Side-chain variants of a minibinder against the putative HNH nuclease YajD

The binder covered a patch of the putative HNH nuclease YajD where a helix rich in charged residues ran into a loop bearing a glutamate, a tyrosine and a leucine. Beside it lay a stretch of small residues leading into a strand, so the surface offered charges on one side and accessible backbone on the other.

Target sequence: MPQSFYKSTRWKTKREKILRRDEYLCQECKRYGRSTAAATVHHINPLERHPELALVSPNLVSLCNPCHDKMHDRTTGVLTEAGERWREKVSPLPQSAAP

Starting binder, 92 residues: DEMEKLEELLANIQSGDSADLNTNAIKAILFLLNKIPEGKLSKRVLRRAKRLARRNLRKVKRALAKSSLSDEEKREKLEDAKEAFEEIMAAQ

Co-folded model of the target and the binder:
């Protein structure tokens, strides 16, 4: 998605709504019993491959920067186990880009 | 319970490089404070929450000063963080 999407009022409104849903806490850290403030709202199914899910609440999760960085392997660019675990949790979502 | 969640947040709260991270930390503190019944909030925990909120607000100001955001965007982001901070500071 172009940089204009992340500057749009639609995204900013949705992002704040997701942050409030998640209590402004990283949801991955929450799995480990930690209360860490969120830094970003992450698209579980990547925005570039699933633009139809860009504003779909179940596809959005609040993460701190370290957990967000763990969602993709920096060397290969593919999802890690952590990223894939999140994708599996939301598998019933409509996925128009299915092979 | 909410008091335990607040203590855990305060123990693990990070200040960071971005205005948004530091603002979200302030808002996380406020969110949990608002869920704790009047009279059940430890004064020691409240003082700690106020101290950390103050630290995070300073980090918001620093991050905005270094950013390439317009003056208007900087003002909006600072005011958003200040609003949450002031609610924390008013807590009893």
């Amino acid at each position: 998605m172009p940089q204009s999407f992340y500057k749009s009022t639609r995204w900013k409104t949705k992002r704040e709504k997701i942050l409030r849903r998640d209590e402004y806490l990283c949801q991955e850290c929450k799995r480990y019993g930690r209360s860490t403030a969120a830094a970003t709202v992450h698209h579980i199914n990547p925005l570039e491959r699933h633009p139809e899910l860009a504003l779909v609440s179940p596809n959005l999760v609040s993460l701190c920067n370290p957990c967000h960085d763990k969602m993709h392997d920096r060397t290969t660019g593919v999802l890690t186990e952590a990223g894939e675990r999140w994708r599996e949790k939301v598998s019933p979502l409509p996925q128009s880009a299915a092979p | 319970d909410e008091m335990e969640k607040l203590e855990e947040l305060l123990a693990n709260i990070q200040s960071g490089d971005s205005a948004d991270l530091n603002t979200n930390a302030i808002k996380a503190i406020l969110f949990l404070l608002n869920k704790i019944p009047e009279g059940k909030l430890s004064k020691r925990v409240l003082r700690r929450a106020k101290r950390l909120a103050r630290r995070n607000l300073r980090k918001v100001k620093r991050a905005l000063a270094k950013s390439s955001l317009s003056d208007e965007e900087k003002r909006e982001k600072l005011e958003d963080a200040k609003e949450a901070f002031e609610e924390i500071m008013a807590a009893q």

All structures and binding effects described here were computed, and none was measured.

In the starting complex, the binder's second helix made most of the contacts. Its Asp20, Lys27 and Lys35 formed salt bridges with target Arg15, Glu16 and Glu23, respectively. Binder Lys27, Ala28 and Phe31 gathered around target Tyr24, while binder Leu21 lay on target Ala37 and Ala39. Binder Asn24 rested against target Leu19 and hydrogen-bonded to the backbone of target Ala38. From the binder's first helix, Glu8 and Leu9 met target Ser35. Each step below made one edit to the baseline, meaning the best binder up to that point.

Step 1. With K5R in place, predicted binding stayed level. Lys5, in the binder's first helix, had only grazed target Ser35. The arginine formed a salt bridge with target Glu23 but also came near the positive charge of target Lys30. The attraction and the repulsion may have offset each other, and the edit was not kept.

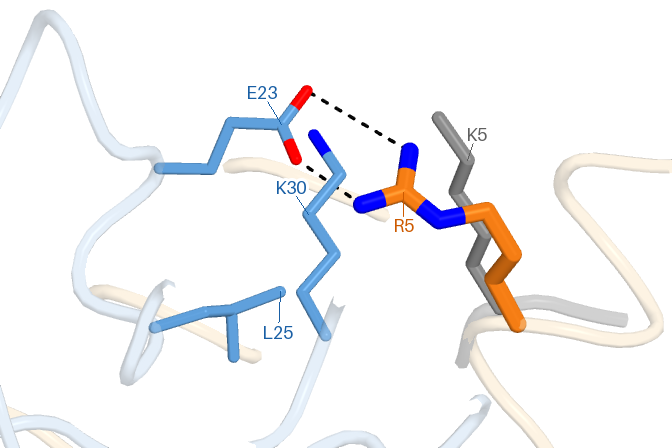
The K5R edit, with the old side chain in gray, the new one in orange, and target Glu23, Leu25 and Lys30 in blue. In every panel, a dashed line is a polar contact in that particular model; only those that persist from model to model count as bonds in the text.

Step 2. Per the model, F31H probably left recognition of the target intact. In the binder's second helix, Phe31 had lain against target Glu23 and Tyr24. Histidine stayed against Glu23 and added a hydrogen bond to it, but gave up the tyrosine. A polar contact seems to have been a fair exchange for the aromatic one, and the baseline was unchanged.

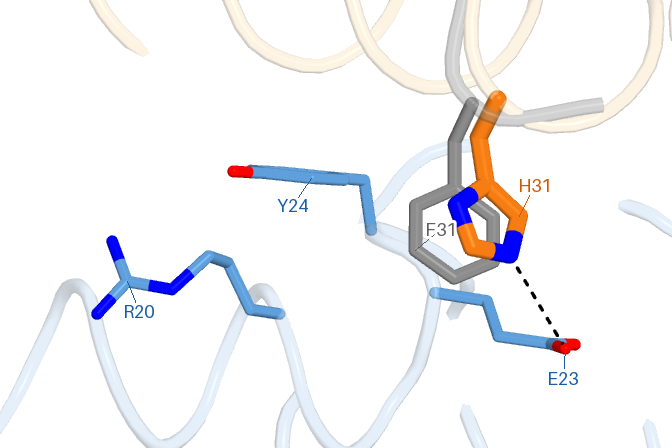
The F31H edit beside target Arg20, Glu23 and Tyr24.

Step 3. Once L9Y was made, the modelled interaction with the target was undermined. Binder Leu9 had rested on target Ser35, whereas the tyrosine spread across target Leu25, Ser35, Thr36 and Ala37. The wider contact did not explain the loss, though a rigid ring with a polar tip may have suited this spot less well than an aliphatic side chain. Leucine stayed.

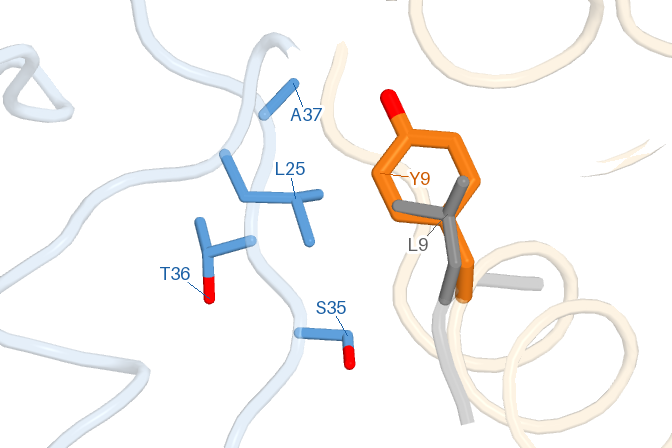
The L9Y edit with target Leu25, Ser35, Thr36 and Ala37.

Step 4. For L9H, the computed binding outlook was likely negative. Where binder Leu9 had sat against target Ser35, histidine only brushed that residue and target Leu25. Since one ring had made more contact and the other less, with both faring worse, the shape and nonpolar character of leucine probably mattered more than the area covered. The edit was dropped.

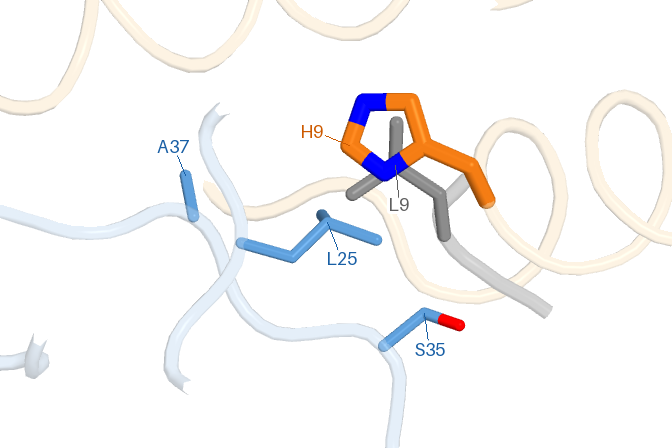
The L9H edit near target Leu25, Ser35 and Ala37.

Step 5. A28E was evaluated for its effect on binding, and the prediction was strongly unfavorable. Ala28, in the binder's second helix, had set its methyl group against target Tyr24. The glutamate variant could not be placed reliably on the target, so there were no new contacts to read. Plausibly a long, charged side chain did not fit where the helix passed so close to the target loop. The baseline kept alanine.

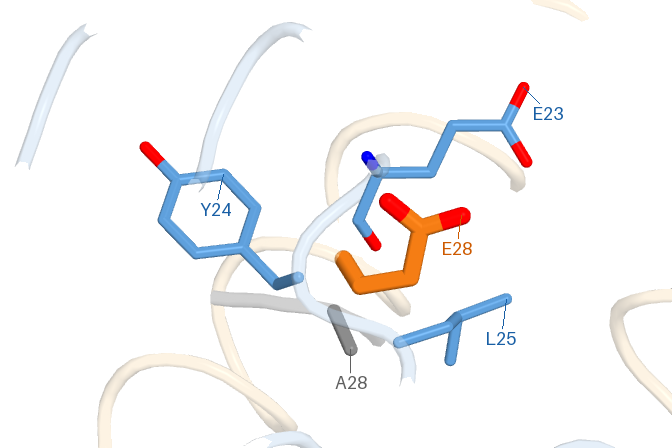
The A28E variant laid onto the earlier design's pose, with target Glu23, Tyr24 and Leu25.

Step 6. The call for A28D was that predicted binding went sharply down. Again no trustworthy complex emerged to show what replaced the contact between binder Ala28 and target Tyr24. Shortening the acid had not helped, perhaps because even aspartate is larger than alanine and its carboxylate is costly to strip of water. This edit was also set aside.

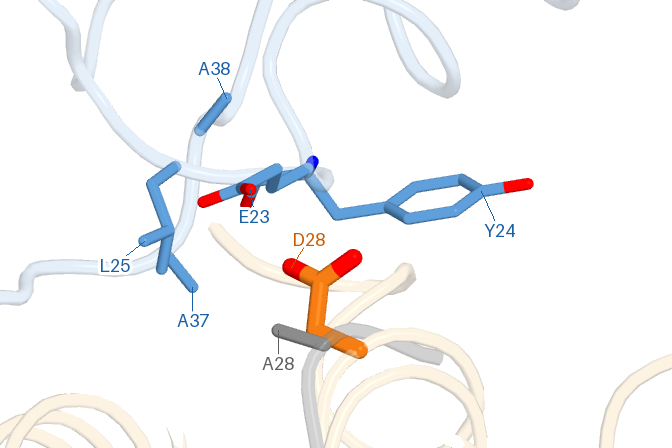
The A28D variant superimposed on the earlier design's pose, with target Glu23, Tyr24, Leu25, Ala37 and Ala38.

Step 7. With A28F in place, computed binding fell steeply. A phenyl ring might in principle have stacked on target Tyr24, where binder Ala28 had touched, but the model found no convincing arrangement of the two proteins. Because an uncharged side chain had failed as the acids did, lack of room became the simplest common explanation. The starting design remained the baseline.

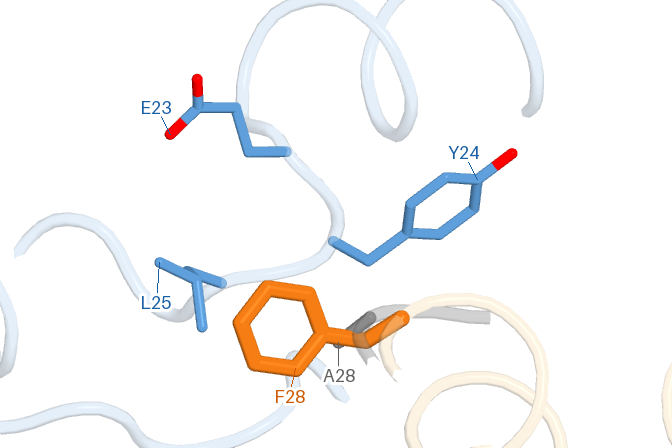
The A28F edit with target Glu23, Tyr24 and Leu25.

Step 8. Per the model, K27R probably impaired recognition of the target. Binder Lys27 had paired with target Glu16 while leaning on target Tyr24. Arginine kept the tyrosine contact, lost the salt bridge and brought its charge close to target Arg20. Elsewhere, binder Leu9 picked up target Thr36. Repulsion between the arginines was a likely cause of the decline, showing how an edit can conserve a charge yet move it into different surroundings. Lysine was retained.

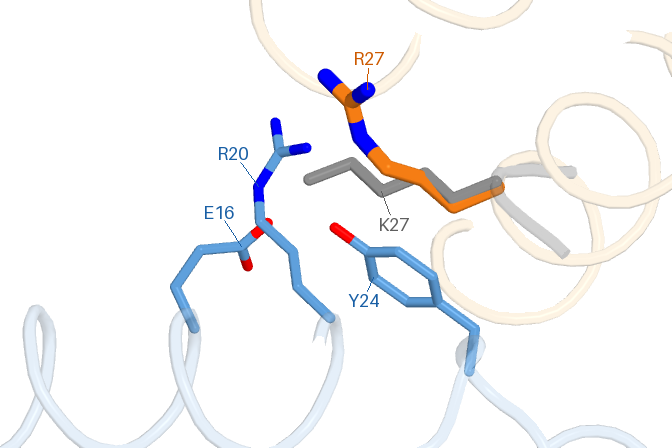
The K27R edit among target Glu16, Arg20 and Tyr24.

Step 9. Once L32R was made, the predicted interaction with the target was greatly strengthened. Leu32, in the binder's second helix, had made no lasting contact with the target, whereas the arginine reached target Glu23 and formed a salt bridge. Binder Lys35 lost its own bridge to that glutamate, and binder Phe31 came off target Tyr24. Position 32 apparently offered a better approach to the carboxylate, which a guanidinium group is well shaped to engage. The L32R design became the baseline.

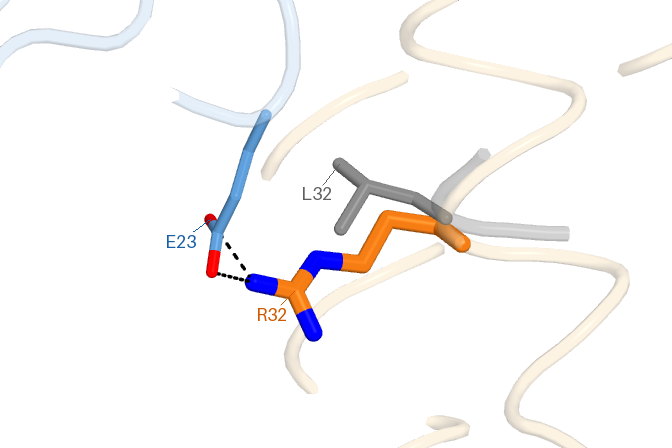
The L32R edit and target Glu23.

Step 10. For D20E, the modelled binding outlook was likely neutral. Asp20, near the start of the binder's second helix, had formed a salt bridge with target Arg15. Glutamate preserved that pairing and, being a methylene longer, also lay against target Ala39. The added contact made no evident difference, and the edit was not carried forward.

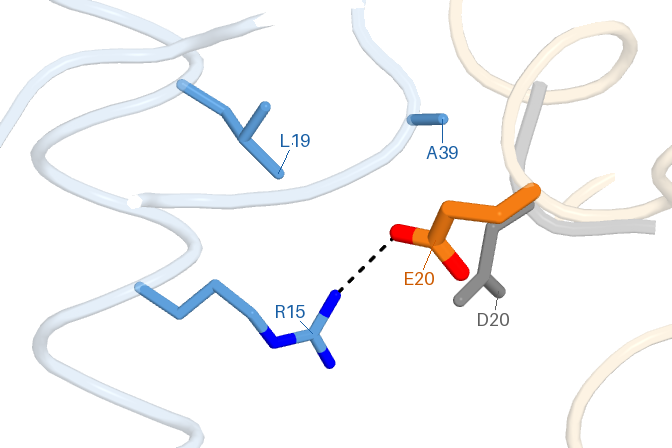
The D20E edit with target Arg15, Leu19 and Ala39.

Step 11. A28R was evaluated next, and the computed effect on binding was strongly unfavorable. In this baseline, binder Ala28 only skimmed target Glu23, Tyr24 and Leu25, yet the arginine variant had no dependable placement. Acidic, aromatic and basic replacements had now all fared badly, which suggested that alanine's value lay in letting the helix sit close. It stayed in place.

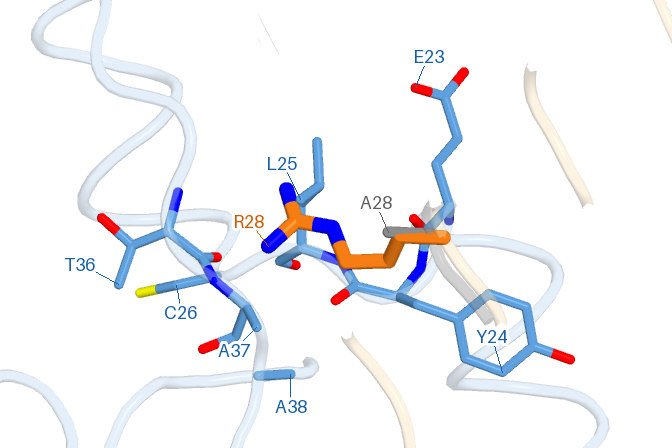
The A28R variant laid onto the earlier design's pose, with target Glu23 through Cys26 and Thr36 through Ala38.

Step 12. The call for D80E was that predicted binding stayed flat. Asp80, in the binder's fourth helix, had sat near the like charge of target Glu16, and glutamate did the same, presumably leaving any repulsion much as it was. Binder Phe31 gained contact with target Arg20 and Tyr24, without a clear benefit. The baseline kept aspartate.

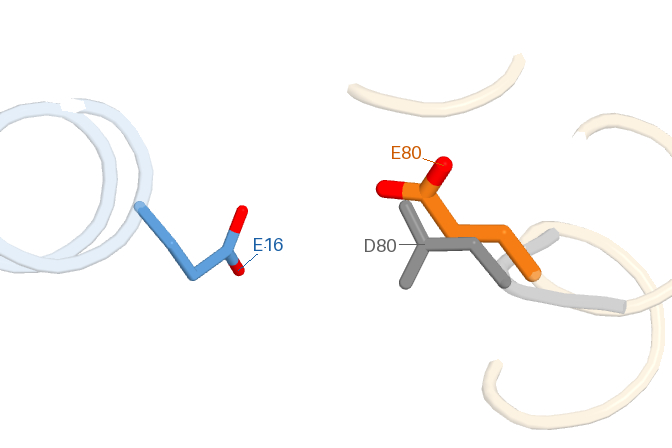
The D80E edit and target Glu16.

Step 13. With L21M in place, predicted binding rose. Leu21, early in the binder's second helix, had covered target Ala37 and Ala39. Methionine held those contacts and extended to target Cys64 and Asn65. In the adjoining binder loop, Ile13 settled against target Leu25, and Gln14 gained a backbone-to-backbone hydrogen bond with target Ala37. Binder Asp20 exchanged its salt bridge to target Arg15 for contact with target Ala39. The flexible, unbranched side chain probably followed this surface of small residues more closely, and may have helped the loop to seat. M21 joined Arg32 in the new baseline.

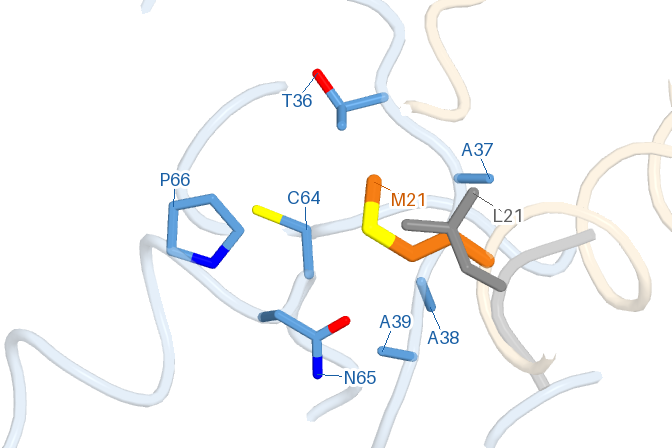
The L21M edit with target Thr36 through Ala39, Cys64, Asn65 and Pro66.

Step 14. Per the model, N24V probably impaired recognition of the target severely. Binder Asn24 had lain against target Tyr24 and hydrogen-bonded to the backbone of target Ala38. Valine touched target Leu19, Tyr24 and Ala38, but its side chain could form no such bond. Binder Leu9 and Ile13 also came away from target Leu25, and binder Gln14 lost its backbone hydrogen bond with target Ser35, although binder Glu8 gained contact with that serine. The amide may therefore have held the neighboring parts of the binder in register. Asparagine was kept.

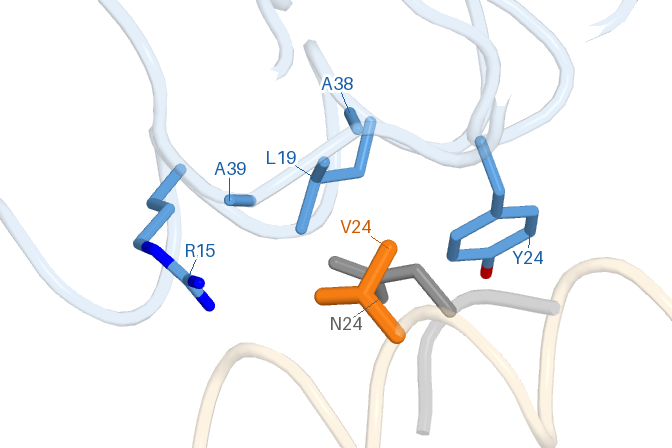
The N24V edit among target Arg15, Leu19, Tyr24, Ala38 and Ala39.

Step 15. Once F31Y was made, the modelled interaction was preserved as in the baseline. Binder Phe31 by now lay against target Arg20, Glu23 and Tyr24, and tyrosine met the same residues. Its hydroxyl found no hydrogen-bonding partner on the target, which fitted the lack of change. The edit was not adopted.

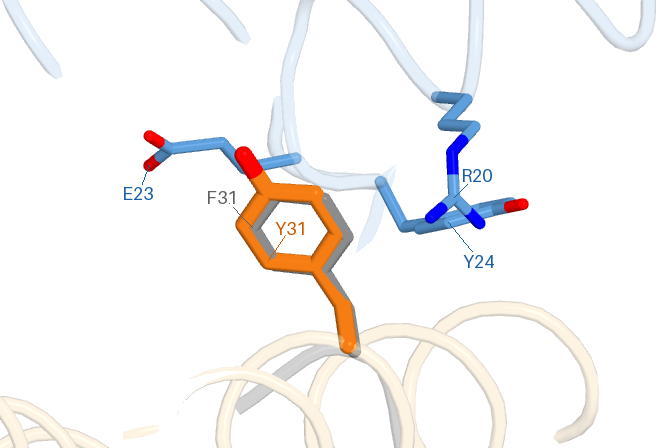
The F31Y edit beside target Arg20, Glu23 and Tyr24.

Step 16. For F31N, the predicted binding outlook was likely neutral. The smaller asparagine kept the contact with target Tyr24 but lost those that the ring had made with target Arg20 and Glu23. Meanwhile, binder Lys35 regained its salt bridge with target Glu23, possibly making up for the lost packing. The baseline stood.

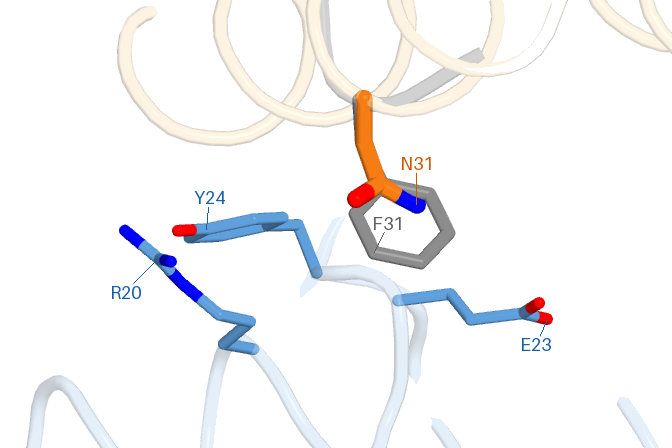
The F31N edit with target Arg20, Glu23 and Tyr24.

Step 17. A25T was evaluated for its effect on binding, and the prediction was neutral. Ala25, in the binder's second helix, had made only glancing contact with target Ala37, and threonine did no more, although binder Ile13 now also rested on that residue. There seemed to be room for a slightly larger side chain but little for it to engage. Alanine remained.

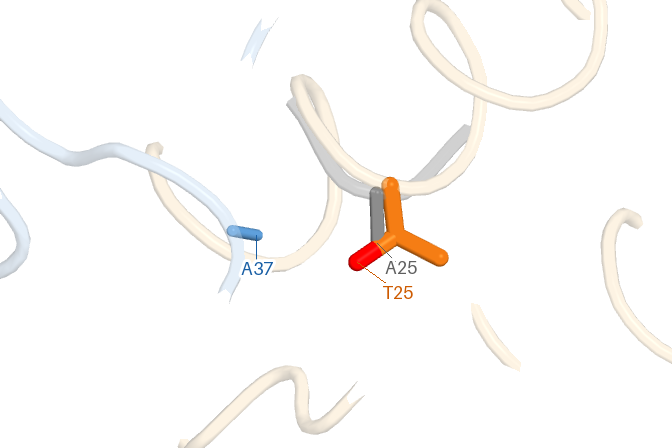
The A25T edit and target Ala37.

Step 18. The call for K27W was that computed binding stayed flat. Like binder Lys27, the tryptophan lay against target Tyr24, but it made no salt bridge with target Glu16. Either that bridge was dispensable or the broad indole compensated for it. Arginine had also lost the bridge and had fared worse, which supported the idea that its approach to target Arg20 was the trouble. The edit was not kept.

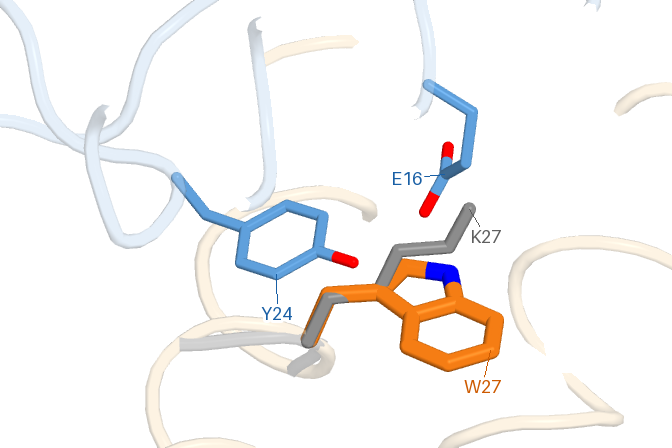
The K27W edit with target Glu16 and Tyr24.

Step 19. With F31Q in place, predicted binding stayed level. Instead of lying across target Arg20, Glu23 and Tyr24 as binder Phe31 had, glutamine touched Tyr24 and hydrogen-bonded to the backbone of Arg20. Binder Lys35 again paired with target Glu23. Polar contacts appeared to stand in for the ring without improving on it, and the baseline was unchanged.

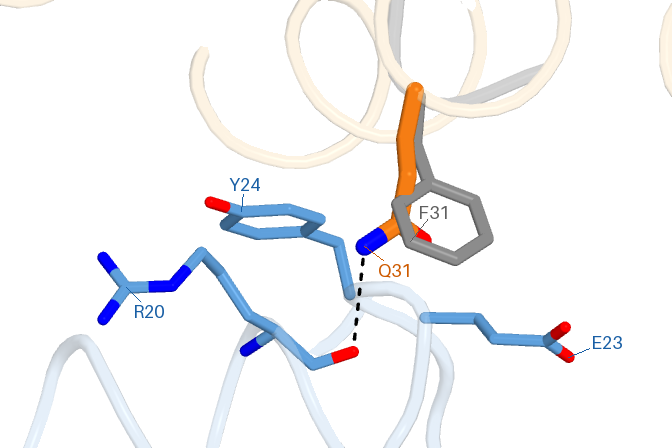
The F31Q edit near target Arg20, Glu23 and Tyr24.

The best design overall was the one from step 13, carrying L32R and L21M. It was predicted to bind far better than the starting design, and its interface was modelled with confidence.

Final sequence: DEMEKLEELLANIQSGDSADMNTNAIKAILFRLNKIPEGKLSKRVLRRAKRLARRNLRKVKRALAKSSLSDEEKREKLEDAKEAFEEIMAAQ

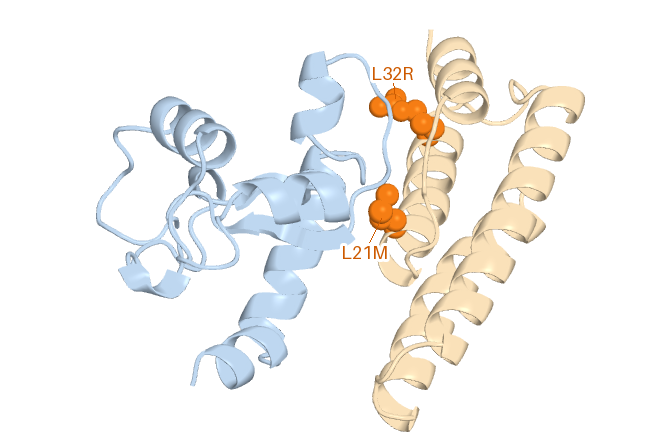
The whole final complex, with the target in pale blue, the binder in pale orange, and the side chains changed by L21M and L32R as orange spheres.

Taken together, the predictions favored a binder whose second helix lay close against the target loop around Tyr24, with a charge pair on one side and nonpolar packing on the other. At binder position 32, they favored an arginine that paired with target Glu23, the largest gain in the series. At position 21, they favored a methionine long enough to cross target Ala37 and Ala39 and reach Cys64 and Asn65. Between these, they favored binder Asn24 with its hydrogen bond to the backbone of target Ala38, and the small Ala28. Leucine was preferred at binder position 9, where it finally shared target Leu25 with binder Ile13. The binder loop also contributed backbone hydrogen bonds from Gln14 to target Ser35 and Ala37, and a hydrogen bond from Ser18 to target Asn65, although no edit tested those loop residues.

The predictions argued most strongly against bulky or charged side chains at binder position 28 and against trading the amide at 24 for valine. They also disfavored polar rings at 9 and an arginine at 27 that approached target Arg20. There was more freedom at binder position 31, where aromatic and amide side chains served about equally, and at 27, where tryptophan matched lysine. The conservative edits at positions 5, 20, 25 and 80 left predicted binding essentially unchanged.